Researcher: Which surface of the target does this 66-residue minibinder cover? The target is a Pseudomonas antitoxin Xre/MbcA/ParS-like toxin-binding domain-containing protein.

Target sequence: MSGEITPLRRLASGVRLGKSPNRGGVVEKDEIRGRILAREQEMLAQAKNDILGCGDFLPVNSLAQHFNVRAEILTPALVEWEVGNRIFSIEHQGCSLFPCYAFSTQAGLSPYPELKEIISILSPTKDSWSMAFWFFSPNGMLGGKRPRDLFSTDAVRVTLAAQDEVDGIIHG

Starting binder: MSRREMRRAARALLRAKALAYLRRHGIELSDEDREELAEFFVRRGMRYFYRGESFFFSRFASLLDD

Predicted complex (target, then binder):
């Protein structure tokens, strides 16, 4: 005989179980909230790691080596260009990193001239990492292409995409 | 589509995904708790929309597809 019913358990089981639904609901809510929050944090970390891992952003010494220029000449130039919105940088672990795609070598190393207007449009509403993600991300106004790949050859279209992006932030 | 219309569409998308997610993964939730939690997720996702972070908005919305 499995002894499936104890007198106390049978009388109280139905009533005791009636109190569990509210407690189960609170635990379930907290568990679901925690799960999504943890996944959101992982999403953010992974997105930054994707940018850091794709090779687009380099510190000044690596950038100088990449373009075969002297770092002591490039360093003050980067400062001047950033102040003038001709380039932007991201900060990671106390280091400034600069986008390789921003630079033309056609007449010595300098930022593509088309970049200044785009940065000037985006910078009032985007911090540096947000700007990096915008340039990195496929864009519907560009037929799914990335701004980083098109701004130097289709500046009008990319500038319109930047204006649309900012208009949506301000007026949305 | 205007940016105001795009904002409403983005919010509606997140809300629909959040409620669907909670029906799949929060079977024991009361209707009140489900609405509360859905609104919490909508507010978090809309932060990306307001900051112009289209990539993060889309990735956050995708978390609710599971």
């Amino acid at each position: 005989m499995s002894g499936e019913i104890t007198p106390l358990r049978r009388l109280a089981s139905g009533v005791r179980l009636g109190k569990s639904p509210n407690r189960g609901g609170v635990v379930e809510k907290d568990e679901i909230r925690g799960r999504i929050l943890a996944r959101e944090q992982e999403m953010l970390a992974q997105a930054k790691n994707d940018i850091l891992g794709c090779g687009d952003f380099l510190p000044v010494n690596s950038l100088a080596q990449h373009f075969n220029v002297r770092a002591e000449i490039l360093t003050p130039a980067l400062v001047e260009w950033e102040v003038g919105n001709r380039i932007f940088s991201i900060e990671h672990q106390g280091c400034s990193l600069f986008p390789c795609y921003a630079f033309s070598t056609q007449a010595g190393l300098s930022p593509y001239p088309e970049l200044k207007e785009i940065i000037s449009i985006l910078s009032p509403t985007k911090d540096s990492w947000s700007m990096a993600f915008w340039f990195f991300s496929p864009n519907g106004m560009l037929g799914g292409k990335r701004p980083r790949d098109l701004f130097s050859t289709d500046a009008v279209r990319v500038t319109l995409a930047a204006q649309d992006e900012v208009d949506g932030i301000i007026h949305g | 589509m205007s940016r105001r219309e795009m904002r409403r569409a983005a919010r509606a998308l997140l809300r629909a995904k959040a409620l669907a997610y909670l029906r799949r993964h929060g079977i024991e939730l009361s209707d009140e708790d489900r609405e509360e939690l859905a609104e919490f997720f909508v507010r978090r996702g809309m932060r990306y929309f307001y900051r112009g972070e289209s990539f993060f908005f889309s990735r956050f919305a995708s978390l609710l597809d599971d």

Modeller: It covers a helical face running from target E28 to A47, where hydrophobic residues lie among charged ones, and a neighbouring patch around target S130, F133 and S137. All structures and binding outcomes here are computed, with none measured experimentally.

Researcher: In the binder's third helix, F56 rests on target L44, A47 and F133, and F60 on target I36 and E40. Is F56->L + F60->K worse at binding than the start?

Modeller: No, it is predicted to be better, and becomes the working design. L56 keeps target L44 and F133, while K60 gives up I36 and forms a salt bridge with E40. A better-fitting leucine or the charge pair could be responsible.

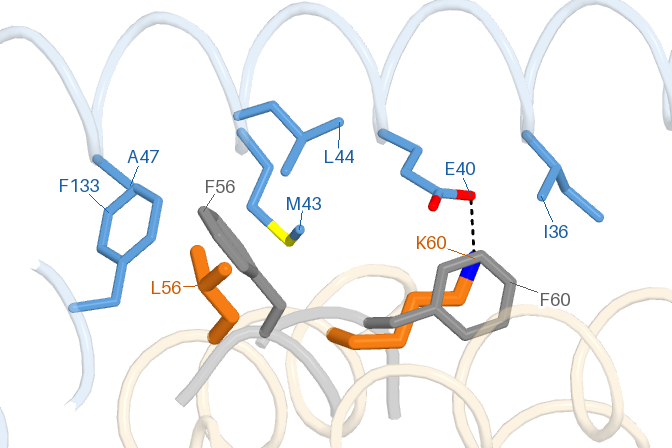
F56->L + F60->K, with old side chains gray, new ones orange, and target residues including E40, L44 and F133 blue. Only one of the repeated predictions is pictured each time, with dashes for its possible hydrogen bonds; the discussion ignores those that don't recur across predictions.

Researcher: Binder loop residue E28 touches target G24 and hydrogen-bonds through its backbone to target E28; binder F40 covers target R33, I36 and L37. Would dropping E28->D + F40->Q mean missing a better binder?

Modeller: No, predicted binding is about the same. D28 still sits near a like charge, and Q40 hydrogen-bonds to target R33, perhaps offsetting the lost packing.

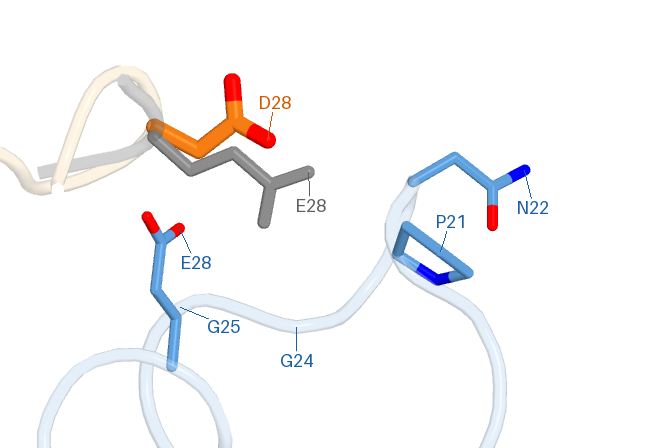
E28->D beside target G24, G25 and E28.

Researcher: Binder R51 makes a backbone hydrogen bond to target K126, while R59 touches target M43 and pairs with target D50. How does binding shift, if at all, with R51->Y + R59->F?

Modeller: It shifts downward in the prediction. Y51 lies against target S130 and F133, and F59 keeps M43 but cannot form the salt bridge. That loss may outweigh the added packing.

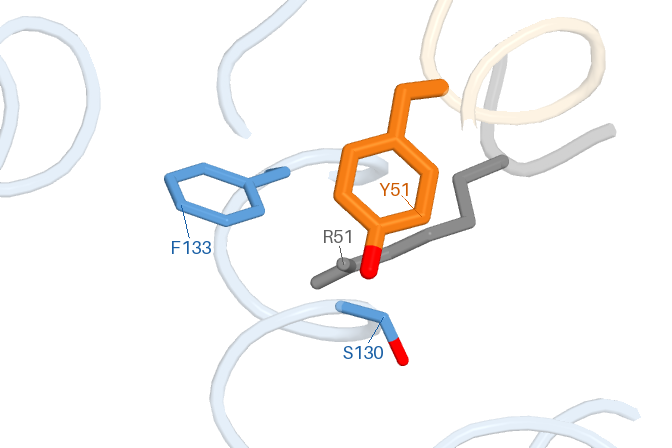
R51->Y near target S130 and F133, with the old binder superimposed on the new pose.

Researcher: Binder H25 grazes target E28 and I32, and L37, in the second helix, sits against target K29, I32 and R33. I can only afford improvements. Does H25->Y + L37->W qualify?

Modeller: It doesn't; predicted binding falls sharply, and the binder cannot be placed reliably. Tryptophan may be too bulky here, though there are no trustworthy contacts to confirm that.

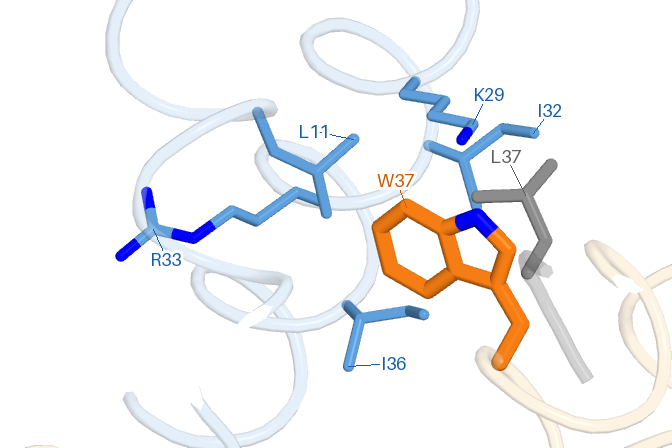
L37->W among target K29, I32, R33 and I36.

Researcher: L37->D + L56->K replaces that same leucine and the one on target L44 and F133. Does it make the association less stable?

Modeller: Yes, the modelled association is far less stable, with no dependable arrangement. Putting charges into two hydrophobic contacts is probably costly, since charged groups must shed water to pack.

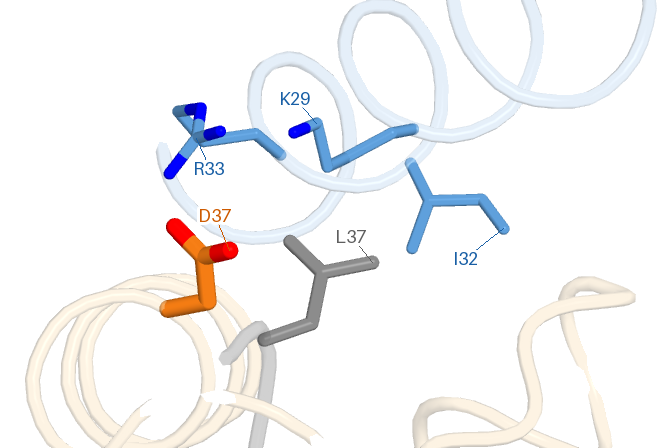
L37->D near target K29, I32 and R33, with the mutant superimposed on the earlier pose.

Researcher: Binder Y50 touches target G172, and L56 sits on target L44 and F133. Choose one label for Y50->F + L56->D: beneficial, detrimental, or neutral.

Modeller: Strongly detrimental, by prediction. F50 keeps its contact, but D56 only brushes target F133. Aspartate seems a poor match for this oily patch.

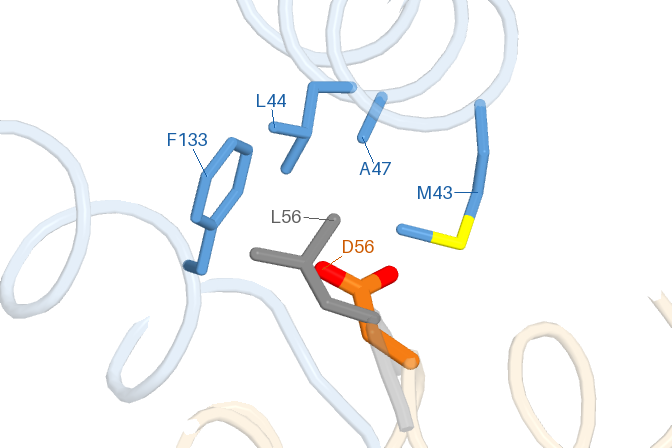
L56->D beside target M43, L44, A47 and F133.

Researcher: Binder S54 hydrogen-bonds to the backbone of target P138, near L56's hydrophobic contacts. Is S54->V + L56->G worse than the working design?

Modeller: Yes, it is predicted to be much worse. Neither new residue holds a steady contact, and the binder shifts position. Valine lacks the hydroxyl, while glycine removes the packing side chain and may loosen the helix.

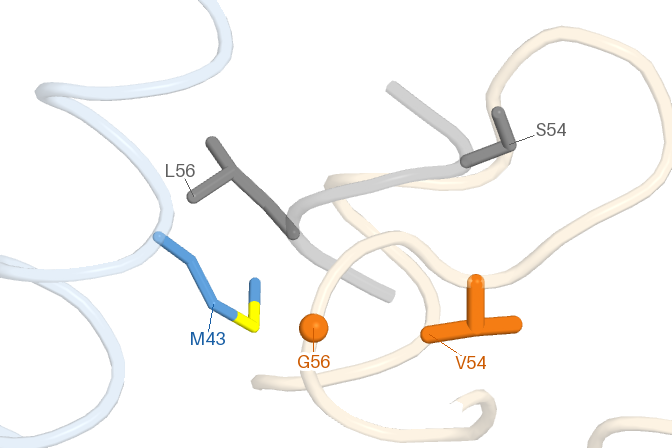
S54->V + L56->G with target M43, the old binder superimposed on the new pose.

Researcher: Binder L37 meets target K29, I32 and R33, and F55 meets target A47, F136 and S137. I'm tempted to drop L37->Y + F55->Q. Would I miss a better binder?

Modeller: No, expected binding is similar. Y37 rests on target I32 and I36, and Q55 hydrogen-bonds to target S137, perhaps compensating for lost contacts. Position 37 can therefore accommodate an aromatic ring, at least in this pairing.

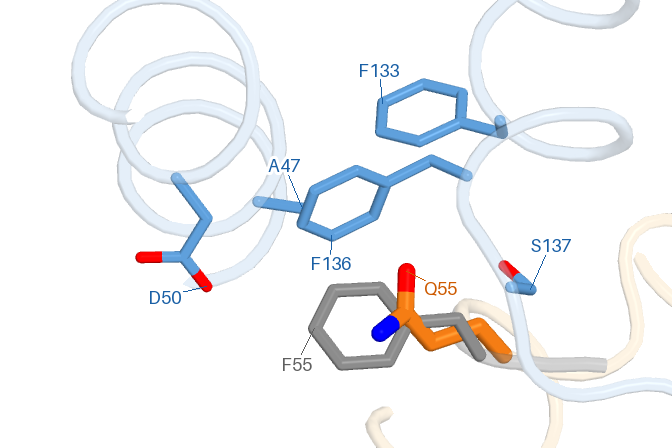
F55->Q near target A47, F136 and S137.

Researcher: Binder H25 only skims target E28 and I32, and Y50 leans on target G172. Does binding shift with H25->K + Y50->D?

Modeller: Predicted binding hardly shifts, so the working design stays. K25 has no steady contact, and binder D50 grazes target I169 and G172. Both positions appear peripheral.

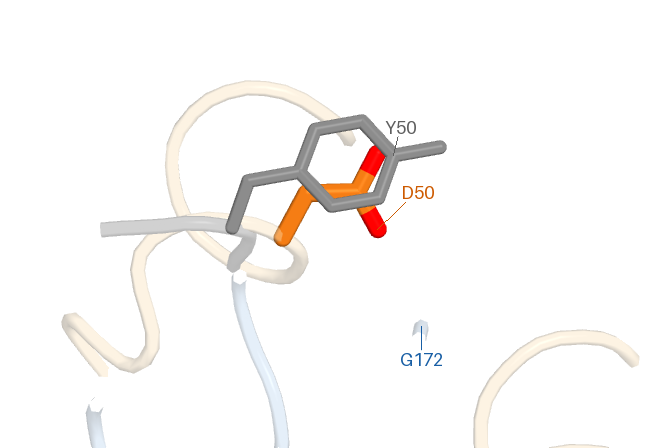
Y50->D beside target G172.

Researcher: Binder Y48 hydrogen-bonds to target E40 and contacts M43 and L44. Binder L63 lies against target R39, E40 and M43, with a backbone bond to R39. Does Y48->Q + L63->F qualify for a budget limited to improvements?

Modeller: It doesn't; computed binding drops steeply, leaving no reliable placement. Glutamine may fail to replace the ring's packing, or phenylalanine may crowd its site.

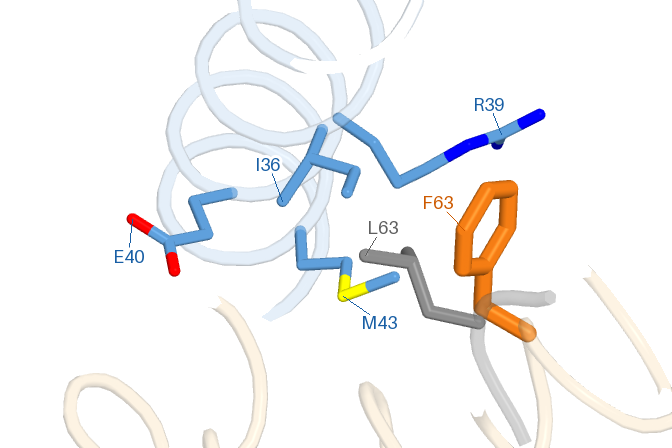
L63->F near target I36, R39, E40 and M43.

Researcher: Binder R44 touches target L37 and pairs with E40. Does R44->H + L63->K, which also replaces the leucine against target R39, destabilize the association?

Modeller: Yes, predicted stability is far lower, and the bound geometry is uncertain. Histidine probably loses the salt bridge, and lysine may be repelled by target R39.

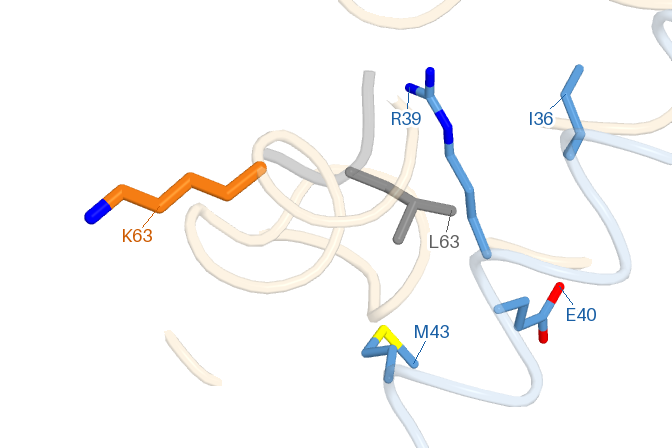
L63->K near target R39, E40 and M43, with the mutant superimposed on the earlier pose.

Researcher: Binder R51 has its backbone bond to target K126, and L56 covers target L44 and F133. Is R51->S + L56->A beneficial, detrimental, or neutral?

Modeller: Detrimental, in the prediction. S51 preserves the backbone bond, but A56 merely grazes target M43. Alanine seems too short to reach leucine's partners.

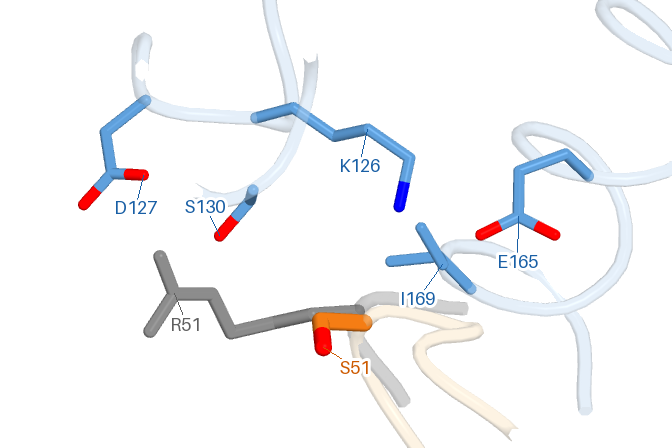
R51->S near target K126, D127 and S130.

Researcher: Y48->K + R51->H changes that arginine and the tyrosine on target E40, M43 and L44. Is this mutant worse than the working design?

Modeller: Yes, far worse as modelled. H51 retains the backbone bond, but K48 scarcely reaches target M43, and binder L56 loses target L44. The tyrosine may both pack directly and support its neighbour.

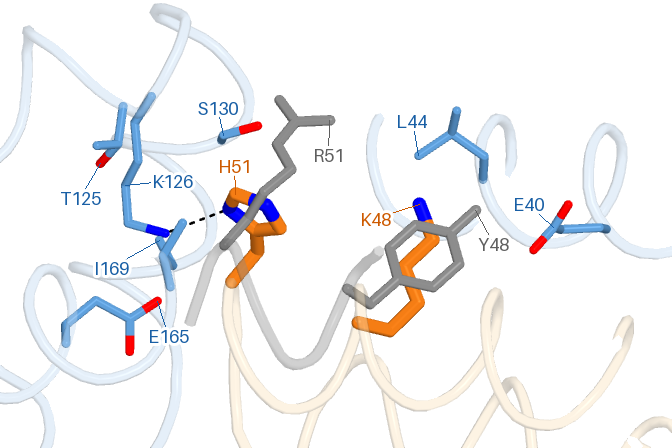
Y48->K + R51->H with target E40, L44 and K126.

Researcher: Binder Y50 contacts target G172, and L63 contacts target R39, E40 and M43. Would dropping Y50->D + L63->I mean missing a better binder?

Modeller: Yes, keep it; it is predicted to bind better and becomes the working design. Binder D50 just brushes target I169, and I63 keeps all of leucine's partners, so the contacts don't explain the gain. Y50->D made little difference alongside H25->K, which points toward isoleucine without isolating it.

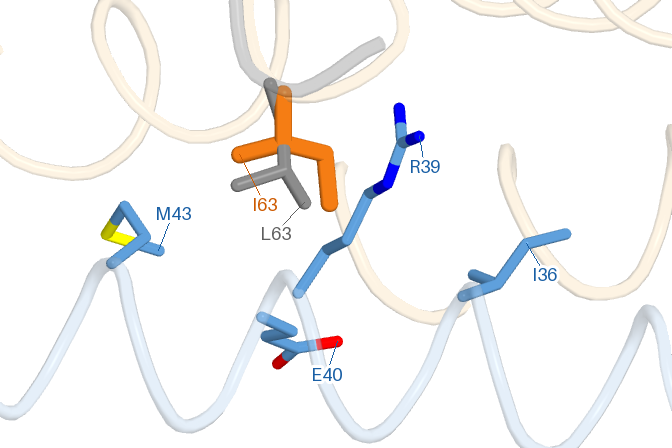
L63->I beside target I36, R39, E40 and M43.

Researcher: Binder F55 now rests on target A47, F133 and S137, and K60 pairs with target E40. How does binding shift with F55->M + K60->F?

Modeller: Predicted binding shifts upward, and both mutations enter the working design. M55 fits against target F133 and F136, with a backbone bond to S137, while F60 spans target I36, E40 and M43. Flexible methionine or broader hydrophobic coverage may help. Either way, the earlier gain need not have come from lysine.

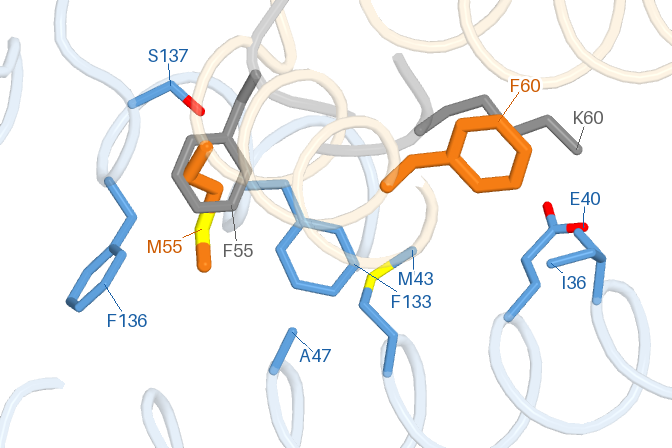
F55->M + K60->F with target I36, E40, M43, F133 and F136.

Researcher: Binder R44 touches target L37 and pairs with E40; binder R59 touches target M43 and A47 and pairs with target D50. Does R44->Y + R59->D qualify as an improvement worth funding?

Modeller: It doesn't; expected binding falls a long way. Y44 keeps target L37 and D59 keeps M43, but both salt bridges vanish. Binder R47 picks up target E40, apparently without making up the loss, and D59 may repel target D50.

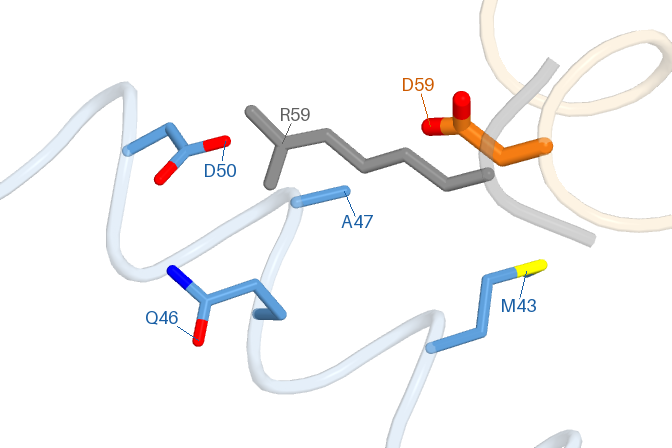
R59->D near target M43, A47 and D50.

Researcher: R59->E + L64->E replaces the same partner of target D50 and a leucine that skims target I36. Does the association become less stable?

Modeller: Yes, it is computed to be much less stable. E64 gains a salt bridge to target R39, but E59 keeps only M43. Every mutant lacking R59 fares worse, suggesting its charge pair matters, though each carries another mutation.

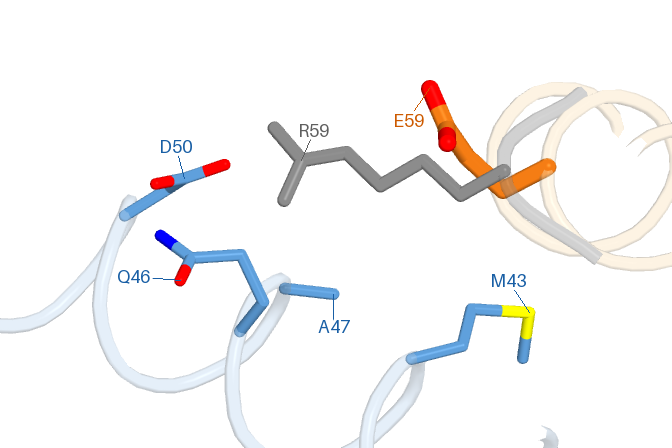
R59->E near target M43, Q46 and D50.

Researcher: A9 and L13, in the binder's first helix, have no steady target contact. Which label fits A9->L + L13->I: beneficial, detrimental, or neutral?

Modeller: Neutral, as predicted. Neither replacement engages the target, which probably explains it.

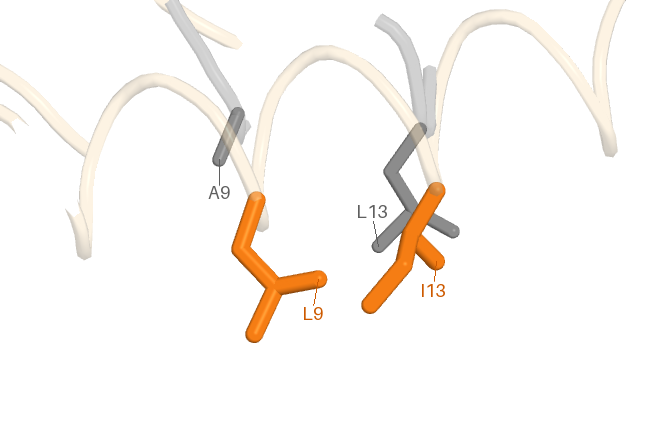
A9->L + L13->I, with no target residue near enough to draw.

Researcher: In the binder's loops, E53 hydrogen-bonds to target S130 and touches F133, and D66 pairs with target R39. Is E53->R + D66->N worse than the working design?

Modeller: Yes, predicted binding is far worse. R53 bonds to target S130 and pairs with D127 but leaves F133, while N66 hardly reaches target R39. Binder R51 also loses its bond to target T125, and binder S54 those to S137 and P138, so the new salt bridge may come at the expense of its surroundings.

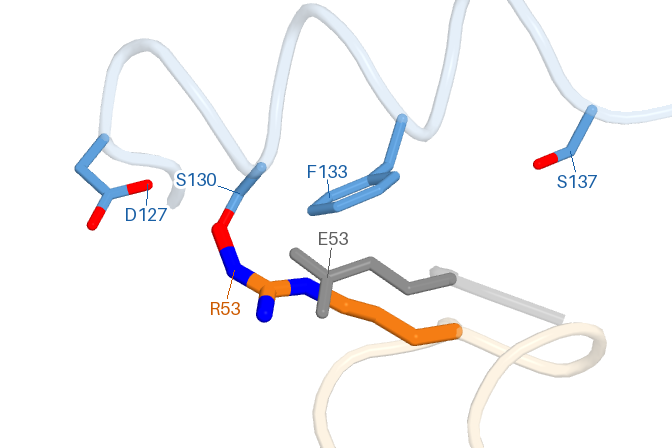
E53->R among target D127, S130, F133 and S137.

Researcher: Which design is best overall?

Modeller: The one carrying Y50->D + F55->M + F56->L + L63->I, with position 60 back to phenylalanine. It is predicted to bind far better than the start, with a confidently modelled interface.

Its sequence: MSRREMRRAARALLRAKALAYLRRHGIELSDEDREELAEFFVRRGMRYFDRGESMLFSRFASILDD

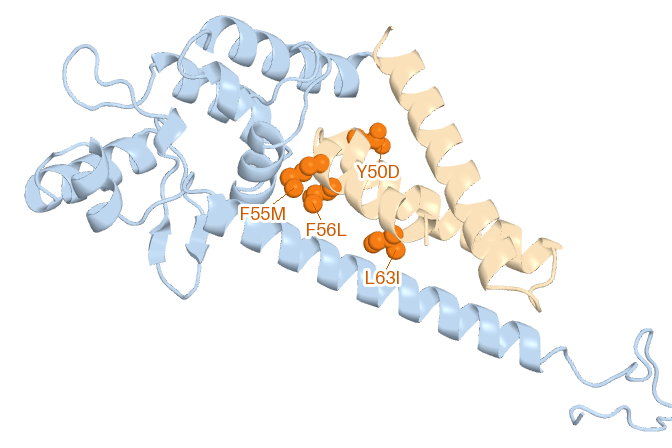
The whole final complex, with the target pale blue, the binder pale orange and side chains differing from the start as orange spheres.

Researcher: What does this target want from a binder?

Modeller: The predictions favor a hydrophobic centre with matched charges around it, though paired mutations leave individual roles inferred. At the centre, they favor leucine at binder 56 against target L44 and F133, and tyrosine at 48, which both packs and hydrogen-bonds to target E40. Binder M55, F60 and I63 extend that surface, while leucine at 37 covers target I32, with tyrosine tolerated.

Around it, they favor binder R44 facing target E40, binder R59 facing target D50, binder D66 facing target R39, and the hydrogen bonds of binder E53 and S54. Binder positions 9, 13, 25 and 50 look permissive. The predictions argue against charged or tiny residues at 56, aspartate or tryptophan at 37, lysine or phenylalanine at 63, acids at 59, and losing the ring at 48.